Engineer: The target is L-2,4-diaminobutyric acid acetyltransferase from Amycolatopsis: MSITTHGPEPRALPGIRLRRPTIADAVAIHQLVVRSPPLDVNSVYAYLLWCRDFAATSVVAVRGNRLAGFVTGYRPPRDPATYFAWQSAVDPALTRPGLAFAMMTEVADRARRTGARFFETTVNPGNRAVVMLVRKLARHYGGAPEVSTLFESADLGGDHEPEVRYRFPLPAPGIEIDGTG

The starting design is a 94-residue minibinder: MTEEDRRKVRRAIRIMRGFIATGFDDEVWERNREKGIKAFDEFFDALDTLLDFFPEVEDEMYALLEIVWNKYASAEDKEEARRRVLEILDEAER

This is the structural model for those sequences.
């Protein structure tokens, strides 16, 4: 029989902890990106800077001492009401059902508690699993995504696929959501 | 449900069924990415419509679709998940 699902997954997945990255995570993140085509591979130096400067807006998922997944993201200085999720990946050998969703809600909840009112990310065309994740996230927060091309192939040097933007609103923190504010 | 609501749901089911049954593969996406993106967005708009009327299937539907589009899942698991999605759509159409 098919799997019958019920209520939300537990906040903490068994055996997996979510935490902010530190610079000690940068090499593992880089290695996971290398193993996660078609993600653009950046230098280890870029991930070191990310882990140092954007830890508060990023998350790693660890299983024991191994990296099961990550999200790198930030609040754009030009539009700090937006949270931008830059890159994300899960390690298929270590992941659990619902891990990507748990990581994204973690960073989205931190962002909305600190004033973000929009979630934005880009997806390589054809990554159906990530499109579904973003659609699920948007619905979780009570909305639906706007979809548009953010960067054309020409903006990316001509050999890179266009970056497609998915953007959806984030509700204010629980006090404002409950209508008690 | 009003008769207009039933028509919306049946249209959404038709869109979803067509998308799931044909199973866009990587070659189709590579040949015409713009059409693929549009079709996929239309699929999810239809899914949102379905879930507005049948919220009880939401968790199962997402769990099945996670298998359908998991590049590491076996072909057997994907086919079984696809079949179960179609069963859910059949049940909702009644």
């Amino acid at each position: 029989m098919s799997i019958t699902t019920h209520g939300p997954e537990p906040r903490a997945l068994p055996g997996i902890r979510l935490r902010r990255p530190t610079i000690a995570d940068a090499v593992a993140i880089h290695q996971l990106v290398v193993r996660s085509p078609p993600l653009d591979v950046n230098s280890v130096y870029a991930y070191l800077l990310w882990c140092r400067d954007f830890a508060a807006t990023s998350v790693v998922a660890v299983r024991g001492n191994r990296l099961a997944g990550f999200v790198t993201g930030y609040r754009p200085p030009r539009d700090p009401a937006t949270y931008f999720a830059w890159q994300s990946a899960v390690d298929p050998a270590l992941t659990r059902p619902g891990l990507a969703f748990a990581m994204m809600t973690e960073v989205a909840d931190r962002a909305r508690r600190t004033g973000a009112r929009f979630f934005e990310t880009t997806v390589n065309p054809g990554n159906r699993a990530v499109v579904m994740l973003v659609r699920k996230l948007a619905r979780h927060y009570g909305g639906a995504p706007e979809v548009s091309t953010l960067f054309e192939s020409a903006d990316l040097g001509g050999d890179h696929e266009p970056e497609v933007r998915y953007r959806f609103p984030l509700p204010a923190p629980g006090i404002e959501i409950d209508g008690t504010g | 449900m009003t008769e207009e609501d039933r028509r919306k749901v049946r249209r959404a089911i038709r869109i979803m069924r067509g998308f799931i049954a044909t199973g866009f593969d990587d070659e189709v996406w590579e040949r015409n990415r713009e059409k693929g993106i549009k079709a996929f967005d239309e699929f999810f708009d239809a899914l949102d419509t379905l879930l507005d009327f049948f919220p009880e299937v939401e968790d199962e539907m997402y769990a099945l679709l996670e298998i359908v589009w998991n590049k590491y899942a076996s072909a057997e698991d994907k086919e079984e998940a696809r079949r179960r999605v179609l069963e859910i759509l059949d049940e909702a159409e009644r």

Where do they meet?

Analyst: Mainly where binder helices 3 and 4 face a target helix bearing positively charged Arg128, Arg135, Lys136 and Arg139 around hydrophobic Val131 and Met132. All structures and binding effects here are computed, not measured.

Engineer: The first trial is Asp52Trp, in helix 3, where the aspartate salt-bridges target Arg139. Positive, negative or null for affinity?

Analyst: Negative, the prediction says. Tryptophan only grazes Arg139, and losing the charge pair probably explains the cost.

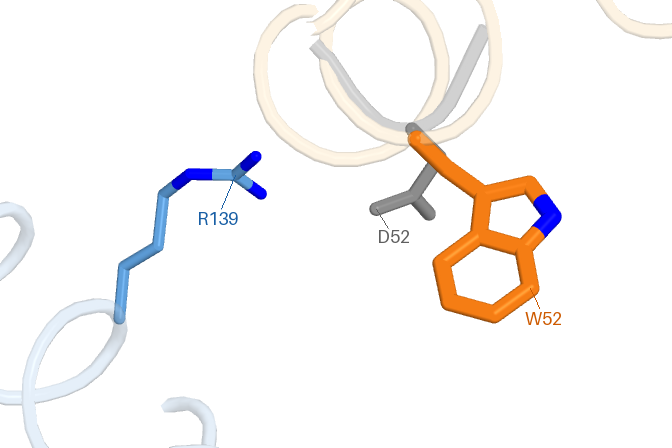
Asp52Trp beside target Arg139, with the old side chain gray, the new one orange and target residues blue. In every panel, a dashed line is a polar contact in that particular model; the text goes by what most predictions agree on, which may be fewer bonds.

Engineer: Binder Trp69, in helix 4, rests against target Arg128 and Met132. Will Trp69Val bind worse?

Analyst: No, it is predicted to bind better and becomes the current lead. Valine contacts target Ala129 and Met132, perhaps fitting this helix surface more easily than the bulky ring.

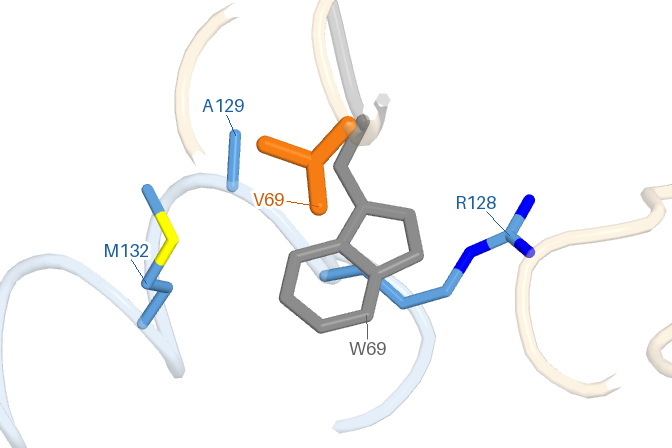
Trp69Val with target Arg128, Ala129 and Met132.

Engineer: Binder Asp41, in helix 3, salt-bridges target Arg135. Does Asp41Glu leave affinity intact?

Analyst: Yes, predicted affinity is about the same, so Asp41 stays. Glutamate keeps the bridge and adds a hydrogen bond to target Tyr166, without evident benefit.

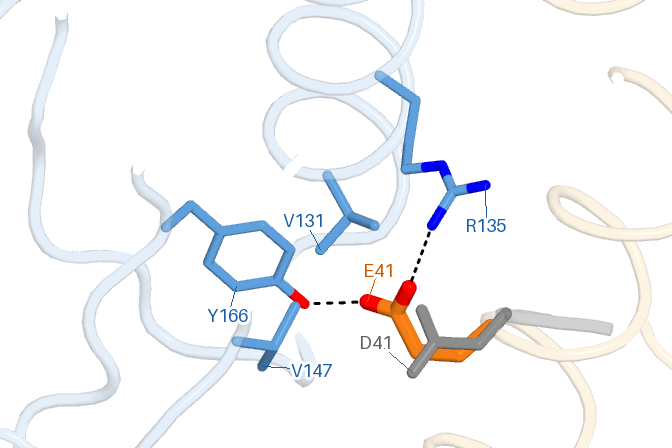
Asp41Glu with target Arg135 and Tyr166.

Engineer: Binder Glu66, in helix 4, touches target Met132 and pairs with Lys136. Any binding penalty from Glu66Arg?

Analyst: Yes, a predicted penalty. Arginine still touches Met132 but loses the salt bridge, and Lys136 may repel it.

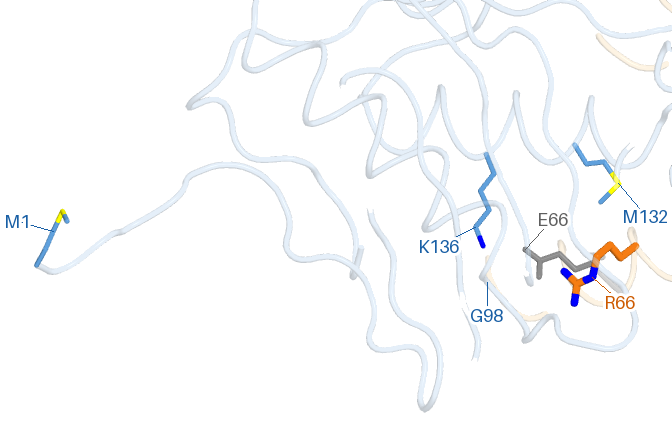
Glu66Arg with target Met132 and Lys136.

Engineer: Rate Trp29Ile, Leu51Glu and Tyr62Gln together. In helix 2, Trp29 contacts target Gly126 and Arg128. In helix 3, Leu51 meets target Arg139 through packing and a backbone hydrogen bond. In helix 4, Tyr62 lies against target Met132 and Lys136.

Analyst: Strongly negative, as modelled. Glu51 gains a salt bridge to Arg139, but Ile29 retains only Arg128 and Gln62 only Lys136. Lost aromatic packing may be responsible, though no mutation is isolated.

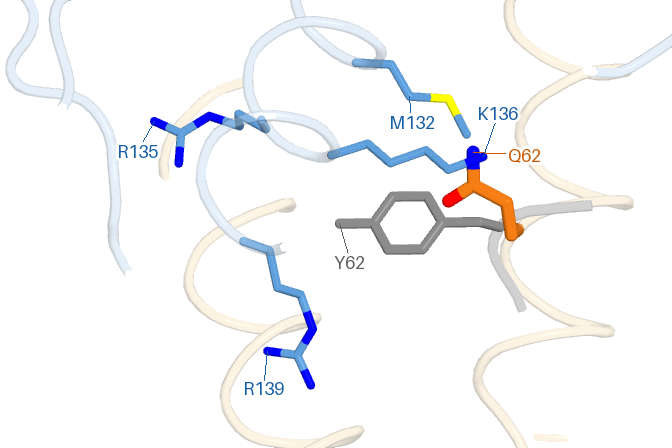
Tyr62Gln with target Met132 and Lys136.

Engineer: Binder Asp48, in helix 3, holds target Arg139 by a salt bridge and a backbone hydrogen bond. Is Asp48Leu going to bind worse?

Analyst: Yes, worse in the prediction. Leucine merely leans on Arg139, and the binder shifts, suggesting that the polar contacts help position it.

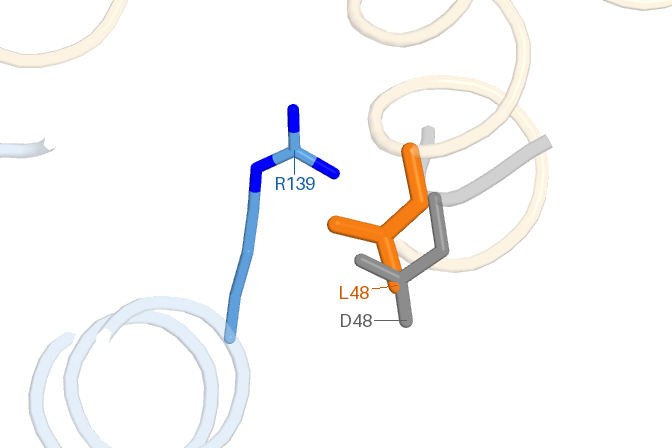
Asp48Leu beside target Arg139.

Engineer: Does affinity survive Asp41Ile, which replaces the acid paired with target Arg135?

Analyst: No, computed affinity drops. Isoleucine hardly reaches Arg135, and the binder moves. Since glutamate is tolerated here, charge seems more important than length.

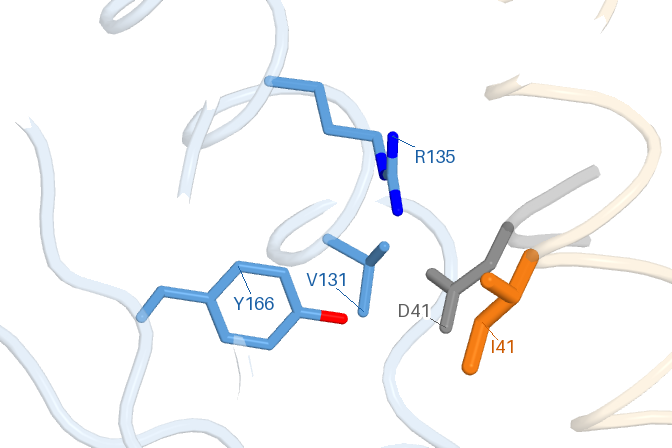
Asp41Ile with target Val131, Arg135 and Tyr166.

Engineer: Binder Asp52 and helix 4's Glu58 both salt-bridge target Arg139, while binder loop residue Tyr72 touches target Pro92. Any penalty from combining Asp52Thr, Glu58Asp and Tyr72Thr?

Analyst: Yes, a large one is predicted. Asp58 keeps its bridge, but Thr52 only brushes Arg139, Thr72 has no lasting contact, and binder Glu66 loses its bridge to target Lys136. The earlier Asp52Trp result makes position 52 a suspect, though the blame may be shared.

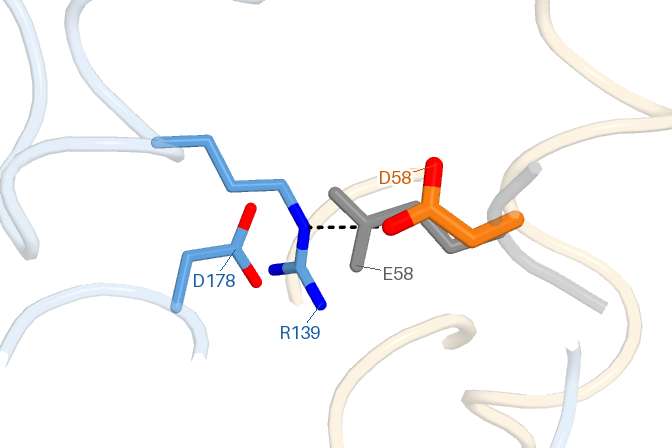
Glu58Asp with target Arg139 and Asp178.

Engineer: Binder Leu65, in helix 4, just skims target Met132. How does Leu65Tyr rate for affinity?

Analyst: Strongly negative, by prediction. Tyrosine settles against Met132, but binder Val69 loses that contact and binder Glu66 loses its bridge to target Lys136. The larger ring may crowd its neighbours.

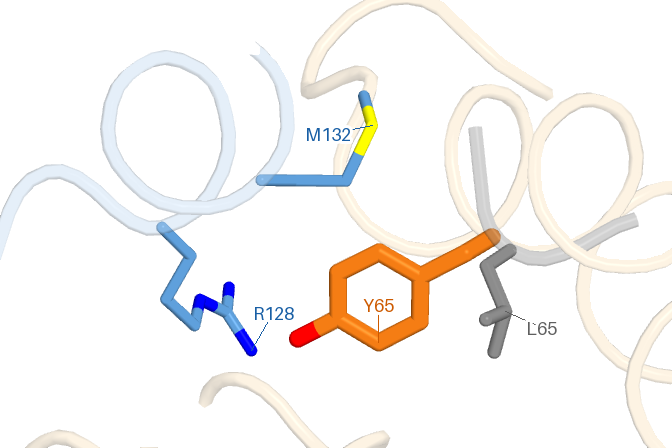
Leu65Tyr with target Arg128 and Met132.

Engineer: Binder Arg33, in helix 3, lies against target Glu161 and salt-bridges it. Will Arg33Lys bind worse?

Analyst: No, about equally in the model, so Arg33 stays. Lysine loses the packing but preserves the charge pair, which apparently suffices.

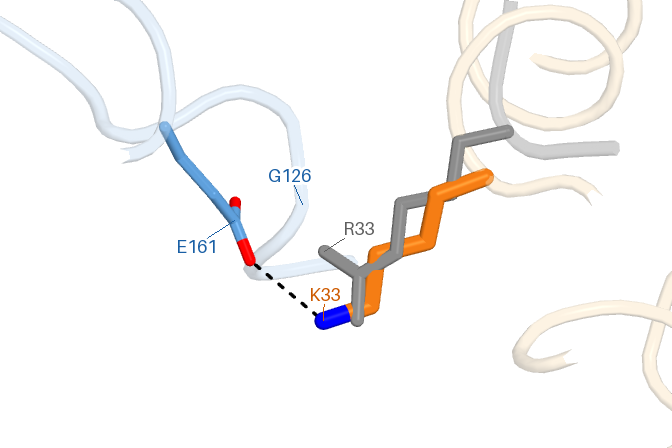
Arg33Lys with target Gly126 and Glu161.

Engineer: Binder Phe44, in helix 3, sits against target Met132 and Arg135. Does Phe44Leu leave affinity unchanged?

Analyst: No, predicted affinity actually increases, and Leu44 joins Val69 in the current lead. Leucine keeps both contacts and adds a backbone hydrogen bond to Arg135. Binder Leu65 now engages Met132 while Val69 releases it, and binder Glu66 trades target Met132 and Lys136 for a hydrogen bond to the target's Gly98 backbone. The smaller side chain may let the helices settle differently.

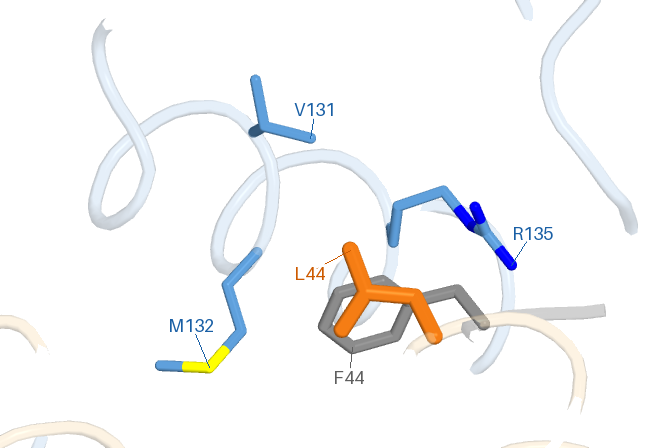
Phe44Leu with target Val131, Met132 and Arg135.

Engineer: Any penalty from Ile20Leu, Gly36Met and Asp48Glu together? Ile20 in helix 1 and Gly36 in helix 3 have no consistent target contact. Asp48 now bridges target Arg135 and Arg139, with a backbone hydrogen bond to the latter.

Analyst: None; it's a predicted bonus, and all three enter the current lead. Glu48 bridges Arg135 and rests against Arg139, while binder positions 44, 48 and 51 lose their backbone hydrogen bonds to the target. Leu20 and Met36 stay off the interface. The contacts don't explain the gain. Replacing glycine might stabilize the helix, but no single mutation can take credit.

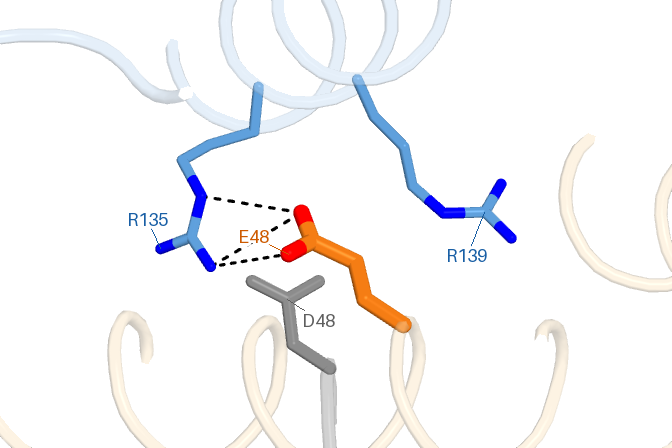
Asp48Glu with target Arg135 and Arg139.

Engineer: Rate Asp26Glu, Glu48Tyr and Glu66Thr as a set. Asp26, in helix 2, pairs with target Arg128, Glu48 has those arginine contacts, and Glu66 meets target Pro97 and Gly98.

Analyst: Negative for predicted affinity. Glu26 keeps its bridge. Tyr48 touches target Arg135 and Arg139 and hydrogen-bonds to the backbone of Arg135 and Lys136, but forms no salt bridge. Thr66 only grazes target Met132. Binder Phe24, Lys71 and Tyr72 also lose contacts, so the cost may be spread widely.

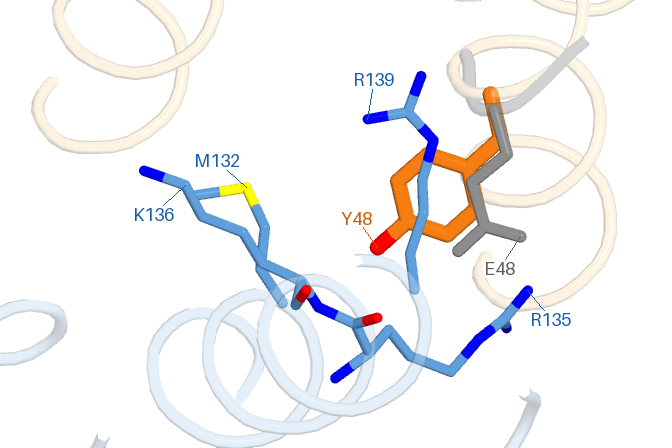
Glu48Tyr with target Arg135, Lys136 and Arg139.

Engineer: In binder helix 5, Arg84 and Glu91 hydrogen-bond to the target's Thr4 backbone. Glu91 also contacts target Ile3, which binder Ile88 brushes. Will a variant with Arg84His, Ile88Thr and Glu91Asp bind worse?

Analyst: No, about equally as computed, and the current lead stands. All three lose their contacts, suggesting that this grip on the target's possibly flexible N-terminus contributes little.

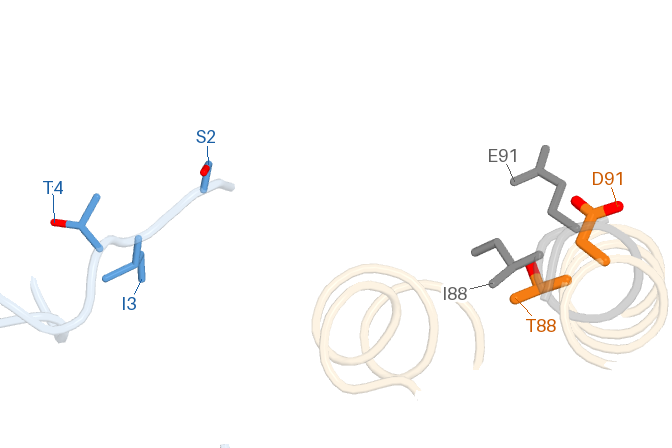
Glu91Asp and Ile88Thr with target Ser2, Ile3 and Thr4.

Engineer: Do Phe40Arg, Asp41Trp and Glu60Gln together leave affinity intact? Phe40, in helix 3, contacts target Arg128 and Val131. Asp41 holds target Arg135, and Glu60, in helix 4, meets target Thr5 and His6.

Analyst: No, predicted affinity drops sharply. Arg40 keeps Val131 and hydrogen-bonds to the target's Pro125 backbone. Trp41 spreads over target Arg135, Pro145, Val147 and Tyr166, while Gln60 disengages. Removing acids and adding a positive charge against a basic target probably outweighs the new packing, though the individual effects are unresolved.

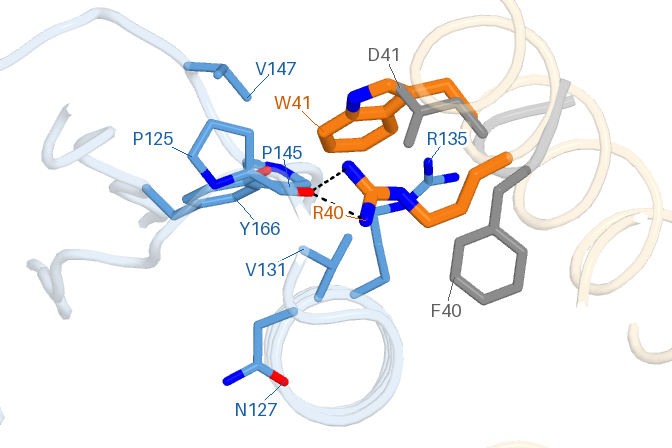
Asp41Trp and Phe40Arg with target Pro125, Val131, Arg135 and Tyr166.

Engineer: Which design is best overall?

Analyst: The one carrying Ile20Leu, Gly36Met, Phe44Leu, Asp48Glu and Trp69Val, predicted to bind far better than the start: MTEEDRRKVRRAIRIMRGFLATGFDDEVWERNREKMIKAFDEFLDALETLLDFFPEVEDEMYALLEIVVNKYASAEDKEEARRRVLEILDEAER

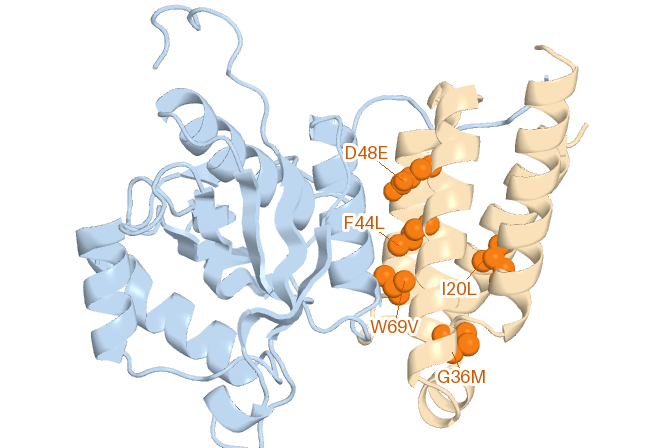
The final complex, with the target pale blue, the binder pale orange and side chains differing from the start as orange spheres.

Engineer: What does this target want from a binder?

Analyst: The predictions favor acids facing target Arg135 and Arg139: aspartate or glutamate at binder positions 41 and 48, and aspartate at 52. They also prefer glutamate at 66, and accept arginine or lysine at 33, opposite target Glu161.

Around target Ala129 to Met132, they favor modest hydrophobic side chains: binder Leu44, Leu65 and Val69. Binder aromatics Trp29, Phe40, Tyr62 and Tyr72 seem worth keeping, as do Leu20 and Met36, although that evidence comes only from combined mutations. Helix 5's contacts appear dispensable. The predictions argue against large rings at 65 or 69, positive charge at 66, and trading the acids at 41, 48 or 52 for hydrophobic bulk.